Redesigning a minibinder for the chemotaxis protein CheW

The target was the chemotaxis protein CheW from Acetobacteraceae: MLFLLFHIGDDPYVLEAGCITEVLPLVRIKARPGPSGRIGVINHHGTPVPVIDLSELILGRPSRTQLSTRIALIRNEVAGGQPQWLGLVLEQATEALRLDPGRFASPGFTDGAASYLGPVLADQRGLIQWIHPAKLFSCAAGLAAMPEPVGSA

The starting design was a 70-residue minibinder: GISEEALEKTLRFLDLVESGKLTKEEFKYYFKYFKEEYEKNGSDTFDYLFEYLEEQGYKEEVIEIFEELQ

The two are predicted to dock like this:
């Protein structure tokens, strides 16, 4: 399975490429305050897309403004509805990896605020953790009211 | 989702820009590739790429390519 590798702090994480539609450089993000953190907005193809910073979400600090910090645009297929869009600010998002999803194992306990944190894989890069993209849409909705898709009043 | 080819080319392109190792020939190749890949989607991808390249100091290379594509 193809993954995008990135980092939060010194720890490696992966996101499945099947949900990613595009990887962008770190463009200017308009801030939008939320109850539990900051939700940004970018203009993508004339559509306002909400953006969350995974380093801010997990570590409580914004991602570094480095050239390796990038935005992954992810899409969630919704049955009978229009797809949802979300941008993720990811540090050191520079490498695609093929990893066997069957090598990932549960870290034991996942109940609580971090439902998007998935199983882990021991690798020569460290303990790689799989981020569940569908859970990030739920997390983003819980942080604040999200901008609606194109065509919203 | 993004194809493996598009993901690998995007990551490689951004790495070359970041390292300052993007040659004129490589720039033309990636510019043409992204133009062809995203034209079908009505994408503003080139606007993002131009802003990014100018911020990284490739403004002269961008201008040269546009002049040659005239």
């Amino acid at each position: 399975m193809l993954f995008l590798l990135f980092h939060i702090g010194d720890d490696p994480y992966v996101l499945e490429a099947g949900c990613i539609t595009e990887v962008l450089p770190l463009v200017r993000i308009k801030a939008r305050p939320g109850p539990s953190g900051r939700i940004g907005v970018i203009n993508h193809h004339g559509t306002p897309v909400p953006v969350i910073d995974l380093s801010e979400l997990i570590l409580g600090r914004p991602s570094r403004t480095q050239l390796s910090t990038r935005i992954a645009l992810i899409r969630n297929e919704v049955a009978g509805g229009q797809p949802q869009w979300l941008g993720l600010v990811l540090e050191q998002a520079t490498e695609a990896l093929r990893l066997d999803p069957g090598r990932f194992a549960s870290p034991g306990f996942t109940d609580g605020a971090a439902s998007y944190l998935g199983p882990v894989l021991a690798d020569q890069r460290g303990l790689i953790q799989w981020i569940h993209p569908a859970k990030l849409f739920s997390c983003a909705a819980g942080l604040a009211a999200m901008p609606e898709p194109v065509g919203s009043a | 989702g993004i194809s493996e080819e598009a993901l690998e080319k995007t990551l490689r392109f951004l790495d070359l820009v970041e390292s300052g190792k993007l040659t004129k020939e490589e720039f033309k190749y990636y510019f043409k590739y992204f133009k062809e890949e995203y034209e079908k989607n009505g994408s503003d991808t080139f606007d993002y790429l131009f802003e990014y390249l100018e911020e990284q100091g490739y403004k002269e290379e961008v201008i040269e390519i546009f002049e040659e594509l005239q």

Every structure and every effect on binding here came from a computer model's assessment of the interface, and none was measured.

The first mutant made the swaps L7A, G42A and Y52N. In the starting binder, L7 on helix 1 rested against target L2 and A96, G42 in a loop grazed target H45, and Y52 on helix 3 lay against target P25. This mutant was far less likely to bind, by the model, and was dropped. It could not be placed reliably on CheW, so the loss of two nonpolar contacts was only a plausible explanation.

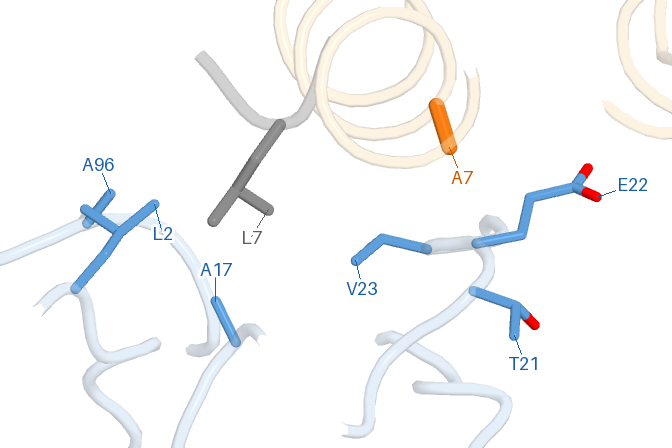
L7A overlaid on the starting pose near target L2, V23 and A96, with the old side chain gray, the new one orange and target residues blue. Here and below, any dashes link polar atoms that lie close in one sampled model; some don't hold up in repeat predictions, and the text doesn't count them.

Next came G1S, D15N, L22I and D44T. Binder G1 skimmed the target around G18, D15 on helix 1 formed a salt bridge with target R70, L22 had no lasting contact, and D44 on helix 3 just reached target H45. The set was computed to be highly favorable and became the current lead. S1 settled against target G18, and N15 hydrogen-bonded to target R70 and the T94 backbone. T44 touched target L24 and hydrogen-bonded to target E22, H44 and H45, while the backbones of binder L14 and T45 gained bonds to target R70 and E22, respectively. Removing a negative charge beside target E22 probably helped, though no swap was tested alone.

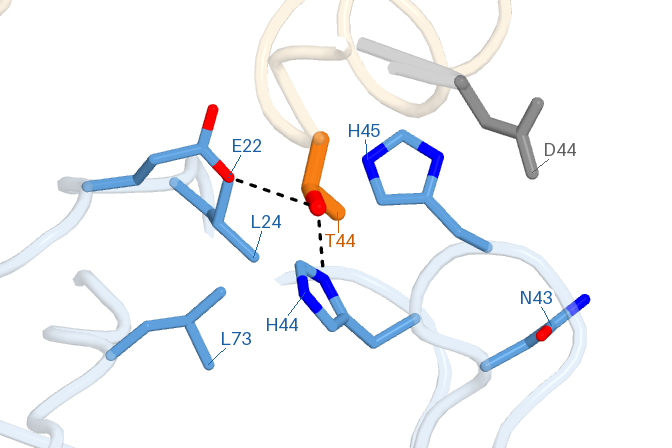
D44T near target E22, L24, H44 and H45, with the old binder overlaid on the new pose.

That lead then received L14M, E18R and T44D. On helix 1, L14 touched target P25 and R70, and E18 lay against target L67 and S68 while pairing with R70. T44 held its new hydrogen bonds. The model judged the mutant less likely to bind, so the lead stood. M14 reached additional target residues, V23 and L24, but D44 put a negative charge close to target E22, and R18 kept only target L67. Repulsion between like charges was a likely cost at position 44, and perhaps at 18.

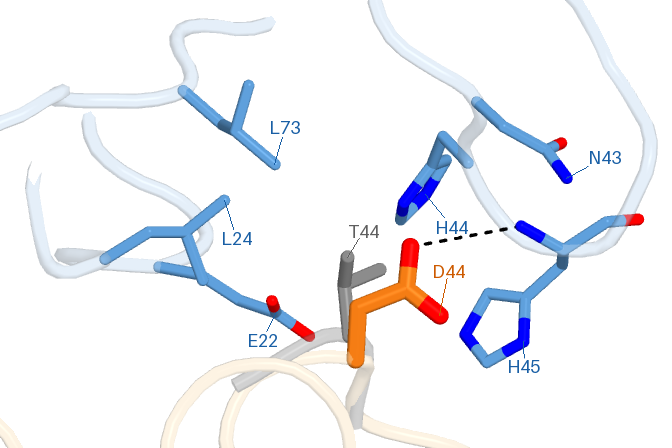
T44D among target E22, H44 and H45.

D47Y and Y52L both fell on helix 3, where D47 brushed target H45 and Y52 leaned on target P25 and L67. Predicted binding was essentially unchanged, and neither swap was kept. L52 still covered target P25, Y47 found no stable partner, and binder T44 lost its bonds to target H44 and H45. Covering the proline apparently did not require an aromatic ring.

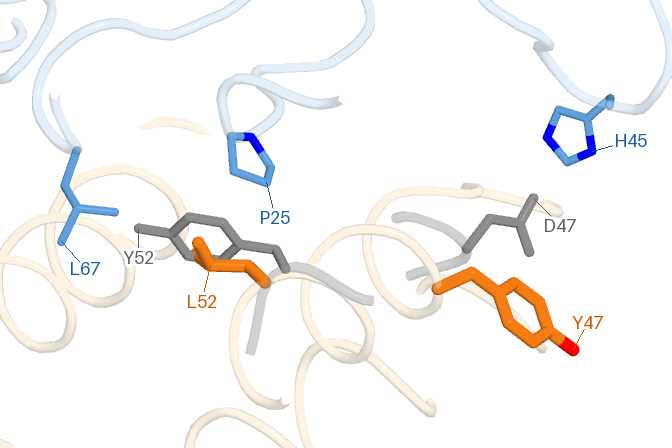
Y52L and D47Y with target P25, H45 and L67.

Another mutant combined L14M, F27M and I63E. L14 touched target P25 and R70, whereas F27 on helix 2 and I63 on helix 4 had no regular contact with CheW. These swaps were computed to be favorable and were carried forward. M14 kept both partners but lost the backbone bond to target R70. Binder Y48 gained target H45, and binder L7 loosened from target L2 and A96. These contacts did not clearly explain the gain.

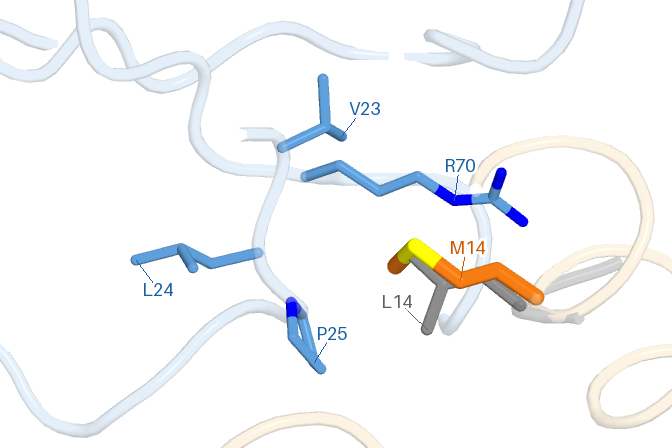
L14M beside target V23, L24, P25 and R70.

L11H, M14F, N15D and E18Y ran along one face of helix 1. L11 nestled among target L4, T94, E95 and A96, while M14, N15 and E18 all engaged target R70. By the model, binding became far less likely, and the current lead stayed. No trustworthy complex emerged, but a polar ring in the leucine's place and bulkier neighbors may have spoiled the fit.

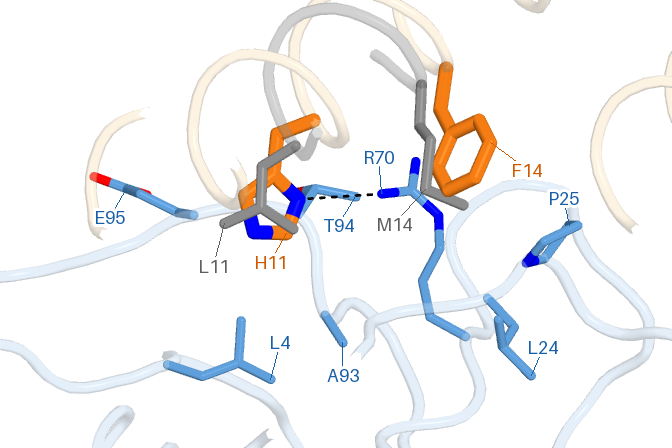
L11H and M14F with target L4, P25, R70 and T94.

The following mutant carried L11K, N15H, E18R and Y52F. L11 occupied its site by target L4, N15 bridged target R70 and T94, E18 paired with target R70, and Y52 covered target P25. The combination was computed to be strongly unfavorable and was set aside. Its placement was too uncertain to read contacts from. Burying a lysine and adding positive charge near target R70 were both possible penalties.

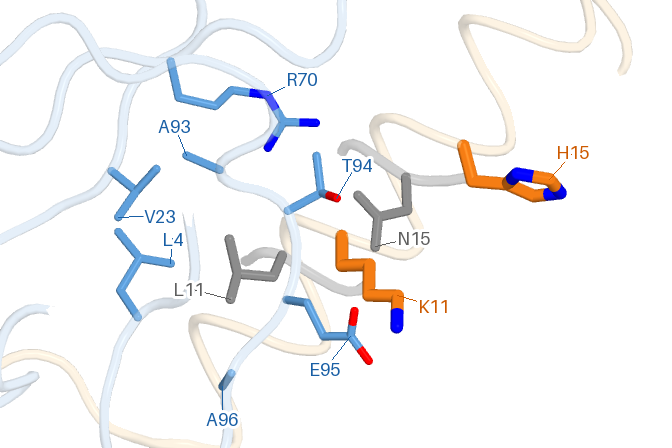
L11K and N15H near target L4, R70, T94 and A96.

Then came E18A, Y38F, Y52H and E55K. E18 had its salt bridge to target R70 and touched target L67 and S68, and Y52 sat on target P25. Y38 on helix 2 and E55 on helix 3 made no persistent contact. This mutant was more likely to bind, by the model, and took over as the current lead. A18 retained only target L67, and H52 stayed on target P25. The salt bridge was evidently dispensable here, though no new contact accounted for the improvement.

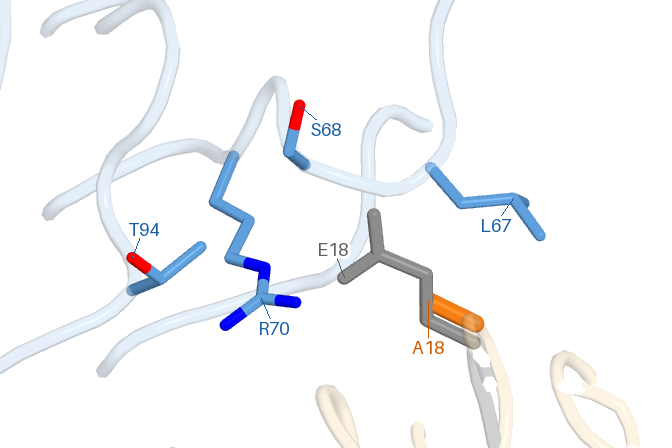
E18A facing target L67, S68 and R70.

I2P, L11M, T45V and D47L were tried together. I2, in the opening loop, touched target I20 and T21 and made a backbone-to-backbone hydrogen bond with I20. L11 filled its usual site, T45 grazed target E22 and V23, and D47 met target H45. The swaps were computed to be unfavorable and were discarded. P2 came away from CheW, as did binder S1, and M11 traded target A96 for V23. V45 made a backbone bond to target E22, and L47 stayed on target H45. Proline lacks a backbone amide hydrogen and restricts the chain, which may have helped release the loop.

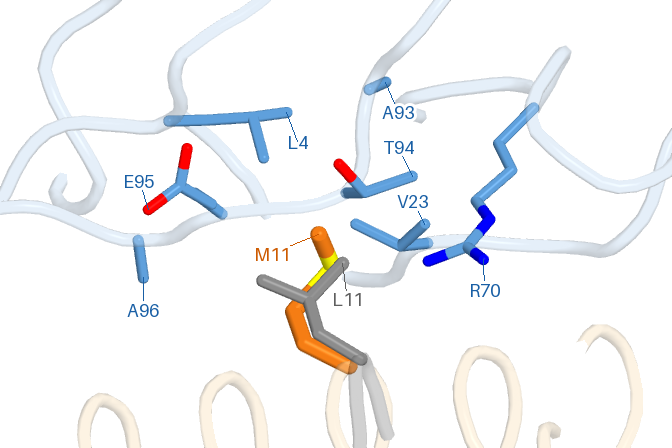
L11M among target L4, V23, T94, E95 and A96.

The next set was S1D, T10S, Y48F and L49F. S1 touched target G18, T10 on helix 1 touched target V23, and L49 skimmed target P25. Y48 on helix 3 spread across target L24, P25, V27, H44 and H45, hydrogen-bonding to H44. The model rated binding less likely, leaving the lead in place. D1 gained a salt bridge to target R75 and F49 settled on target P25, but S10 hardly reached target V23, and F48 kept only target L24 and V27. Losing the tyrosine hydroxyl and the threonine methyl may have outweighed the gains.

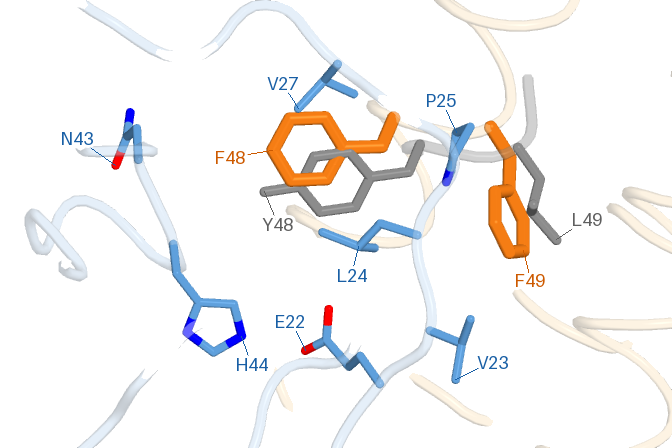
Y48F and L49F with target L24, P25, V27 and H44.

S1L, L11I and Q56F changed the serine at target G18, the leucine between target L4 and the T94 to A96 stretch, and a helix 3 glutamine resting on target L67. The result was computed to be very unfavorable and was not kept. Binder L1 shifted to target C19, T21 and R75, and F56 stayed on target L67. I11 lost target A96, and binder T10 lost target V23. Isoleucine branches closer to the backbone than leucine, so shape may have mattered at position 11 as well as hydrophobicity.

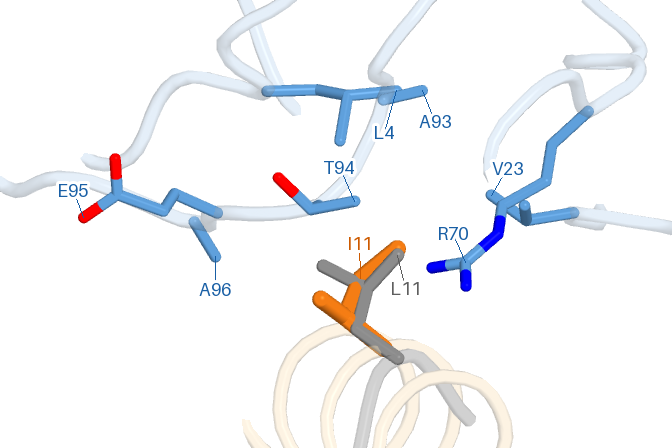
L11I beside target L4, V23, T94 and A96.

Another mutant brought I2T, L7R, L11M and N15Q. I2 held target I20, L7 lightly brushed target L2, A17, V23 and A96, and L11 and N15 both met target T94, with N15 also bonding to target R70. It was far less likely to bind, by the model, and went no further. There was no dependable pose, but an arginine on a nonpolar patch, with several anchors altered at once, could have been responsible.

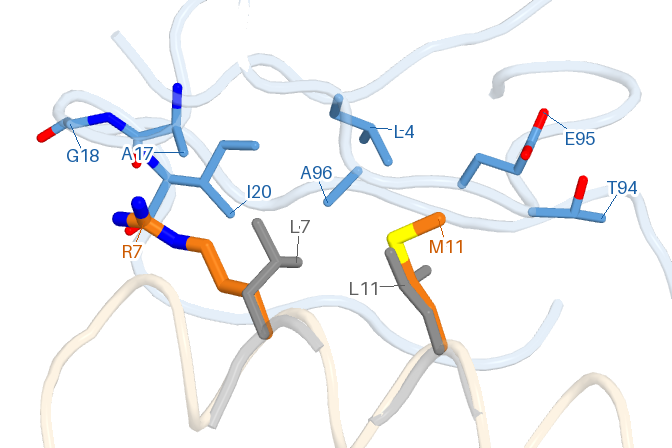
L11M and L7R overlaid on the lead's pose near target L4, A17, T94 and A96.

S1Y, M14I, Y48V and H52Y followed. S1 lay on target G18, M14 spanned target V23, L24, P25 and R70, Y48 covered its broad patch around target H44, and H52 touched target P25. The calculation came out heavily unfavorable, so the lead held. Y1 gained a hydrogen bond to target E77 and Y52 kept target P25, but I14 lost target V23, and V48 retained only target L24 and P25. Binder T44 also lost its bond to target H45. Valine was probably too short to do the tyrosine's job.

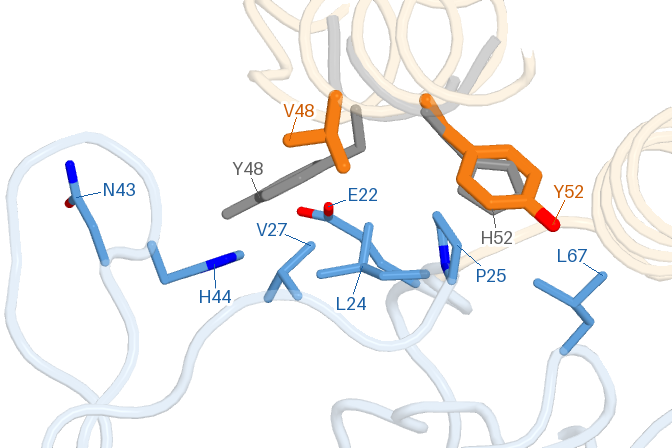
Y48V and H52Y near target L24, P25, V27 and H44.

N15T and D47Y replaced the asparagine bonded to target R70 and T94 and the aspartate against target H45. The pair made binding less likely, by the model, and was rejected. T15 only grazed the old partners, while Y47 kept target H45. The missing hydrogen bonds at position 15 seemed the likelier cause, since threonine has less reach than asparagine.

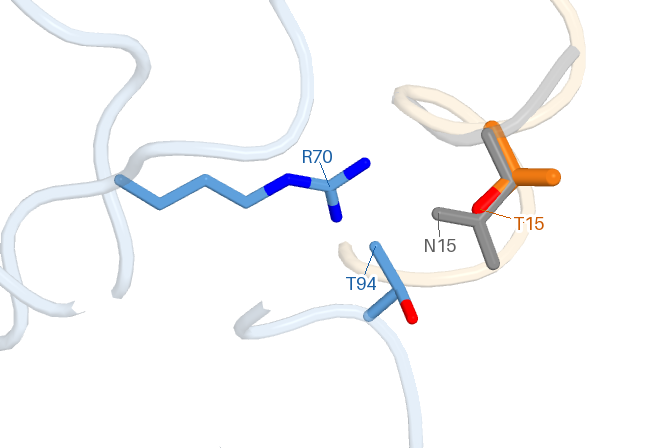
N15T with target R70 and T94.

Next were I2H, L11Y and H52W. I2 lay along target I20 and T21, L11 sat among target L4, T94, E95 and A96, and H52 rested on target P25. The model found this mutant much less likely to bind, and it was dropped. Y11 gained target V23 and a hydrogen bond to the target A93 backbone but lost A96, and W52 added target L67. Meanwhile binder S1, H2 and T10 lost their hold. The larger rings apparently could not make up for a detached loop, and Y11 may have displaced helix 1.

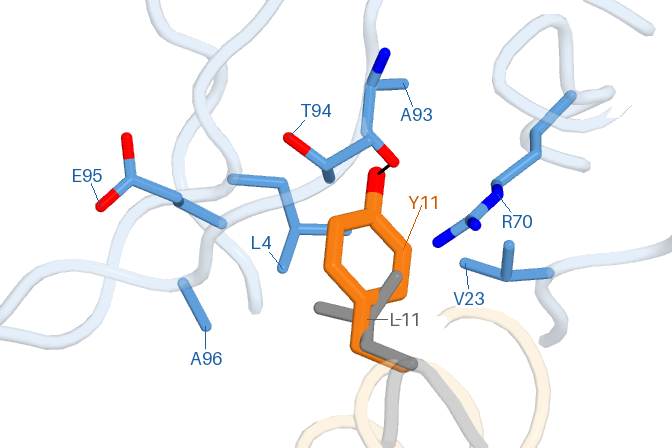
L11Y among target L4, V23, A93, T94 and A96.

E8Y was then paired with D47Y. E8, on helix 1, only just reached target L2 and A96, and D47 lay against target H45. This pair was computed to be favorable and gave a new current lead. Y8 lay firmly against target L2 and A96, binder L7 regained A96, and Y47 merely brushed target H45. An aromatic ring plausibly suited that nonpolar patch better than a carboxylate. D47Y had already appeared in two mutants without a gain, which pointed toward E8Y without proving it.

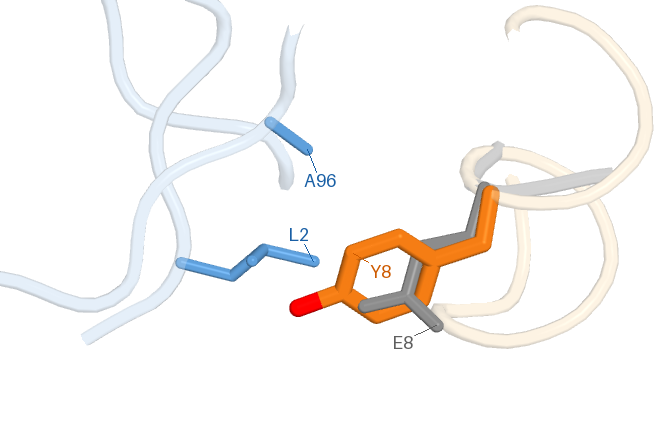
E8Y beside target L2 and A96.

H52L and Q56E altered the helix 3 residues touching target P25 and L67, respectively. The computed effect was about neutral, and the lead remained. Both new side chains kept those partners, while binder M14 picked up target V23 and binder Y48 picked up target P25. Both positions seemed tolerant of different chemistry.

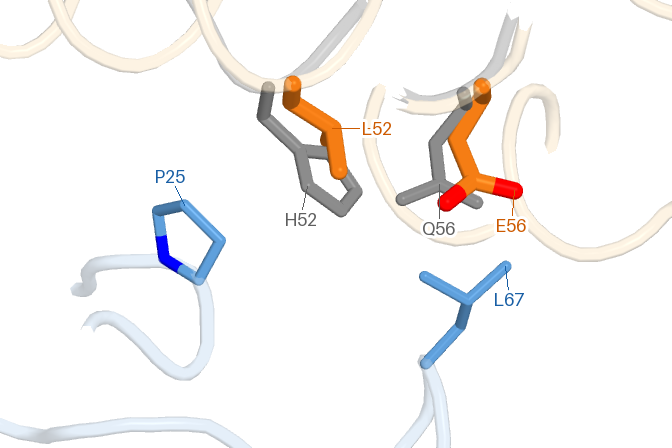
H52L and Q56E with target P25 and L67.

A further mutant held I2H, L11Q, M14S and Q56R. I2 was bonded to target I20, L11 sat by target L4 and A96, M14 covered target L24, P25 and R70, and Q56 touched target L67. Binding was far less likely, by the model, and the swaps were abandoned. No convincing complex was predicted, but turning three nonpolar anchors polar probably removed much of the packing.

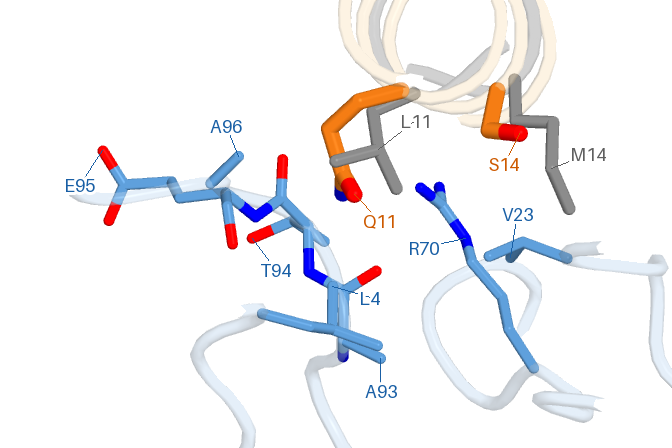
L11Q and M14S overlaid on the lead's pose near target L4, V23, R70 and T94.

M14L and L49M were combined with H52L and Q56E. M14 touched target L24, P25 and R70, L49 skimmed target P25, H52 rested on that same proline, and Q56 met target L67. The mutant was about as likely to bind as the current lead, by the model, and did not replace it. L14 gave up target L24 but recovered the backbone bond to target R70. M49 made no stable contact, and L52 and E56 kept the existing ones. Leucine and methionine looked roughly interchangeable at position 14.

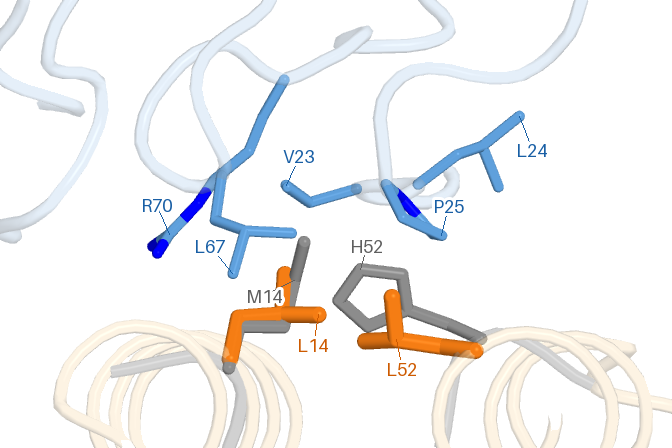
M14L and H52L near target L24, P25, L67 and R70.

The best design overall was therefore the lead that gained E8Y and D47Y, on top of G1S, L14M, D15N, E18A, L22I, F27M, Y38F, D44T, Y52H, E55K and I63E. By the model, it was far more likely to bind than the starting design, and its interface was predicted with confidence.

Its sequence was: SISEEALYKTLRFMNLVASGKITKEEMKYYFKYFKEEFEKNGSTTFYYLFEHLEKQGYKEEVEEIFEELQ

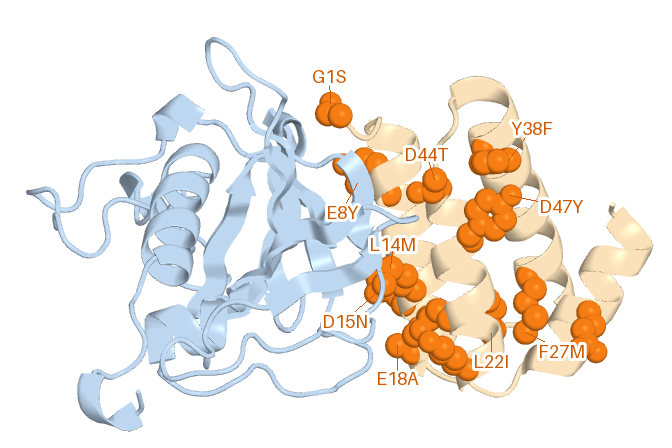
The whole final complex, with CheW pale blue, the binder pale orange and side chains that differ from the start as orange spheres.

Taken together, the predictions favored a binder that gripped CheW with helices 1 and 3 and the opening loop, although every lesson came from swaps made in groups. On helix 1, they favored leucine at 11 against target L4 and T94 to A96, methionine or leucine at 14 over target P25, and tyrosine at 8 on target L2 and A96. They also favored threonine at 10 by target V23 and asparagine at 15, bonding to target R70 and T94. In the loop, isoleucine at 2 held target I20. On helix 3, they favored a neutral threonine at 44 beside target E22 and a tyrosine at 48 reaching target H44, while positions 47, 52 and 56 were more forgiving.

The predictions argued against replacing binder L11 or I2, since every mutant that did so fared worse. They also disfavored designs with an acid at 44, an arginine at 18 near target R70, a smaller side chain at 48, or polar residues in place of the nonpolar anchors. New contacts elsewhere did not restore predicted binding once those anchors were disturbed.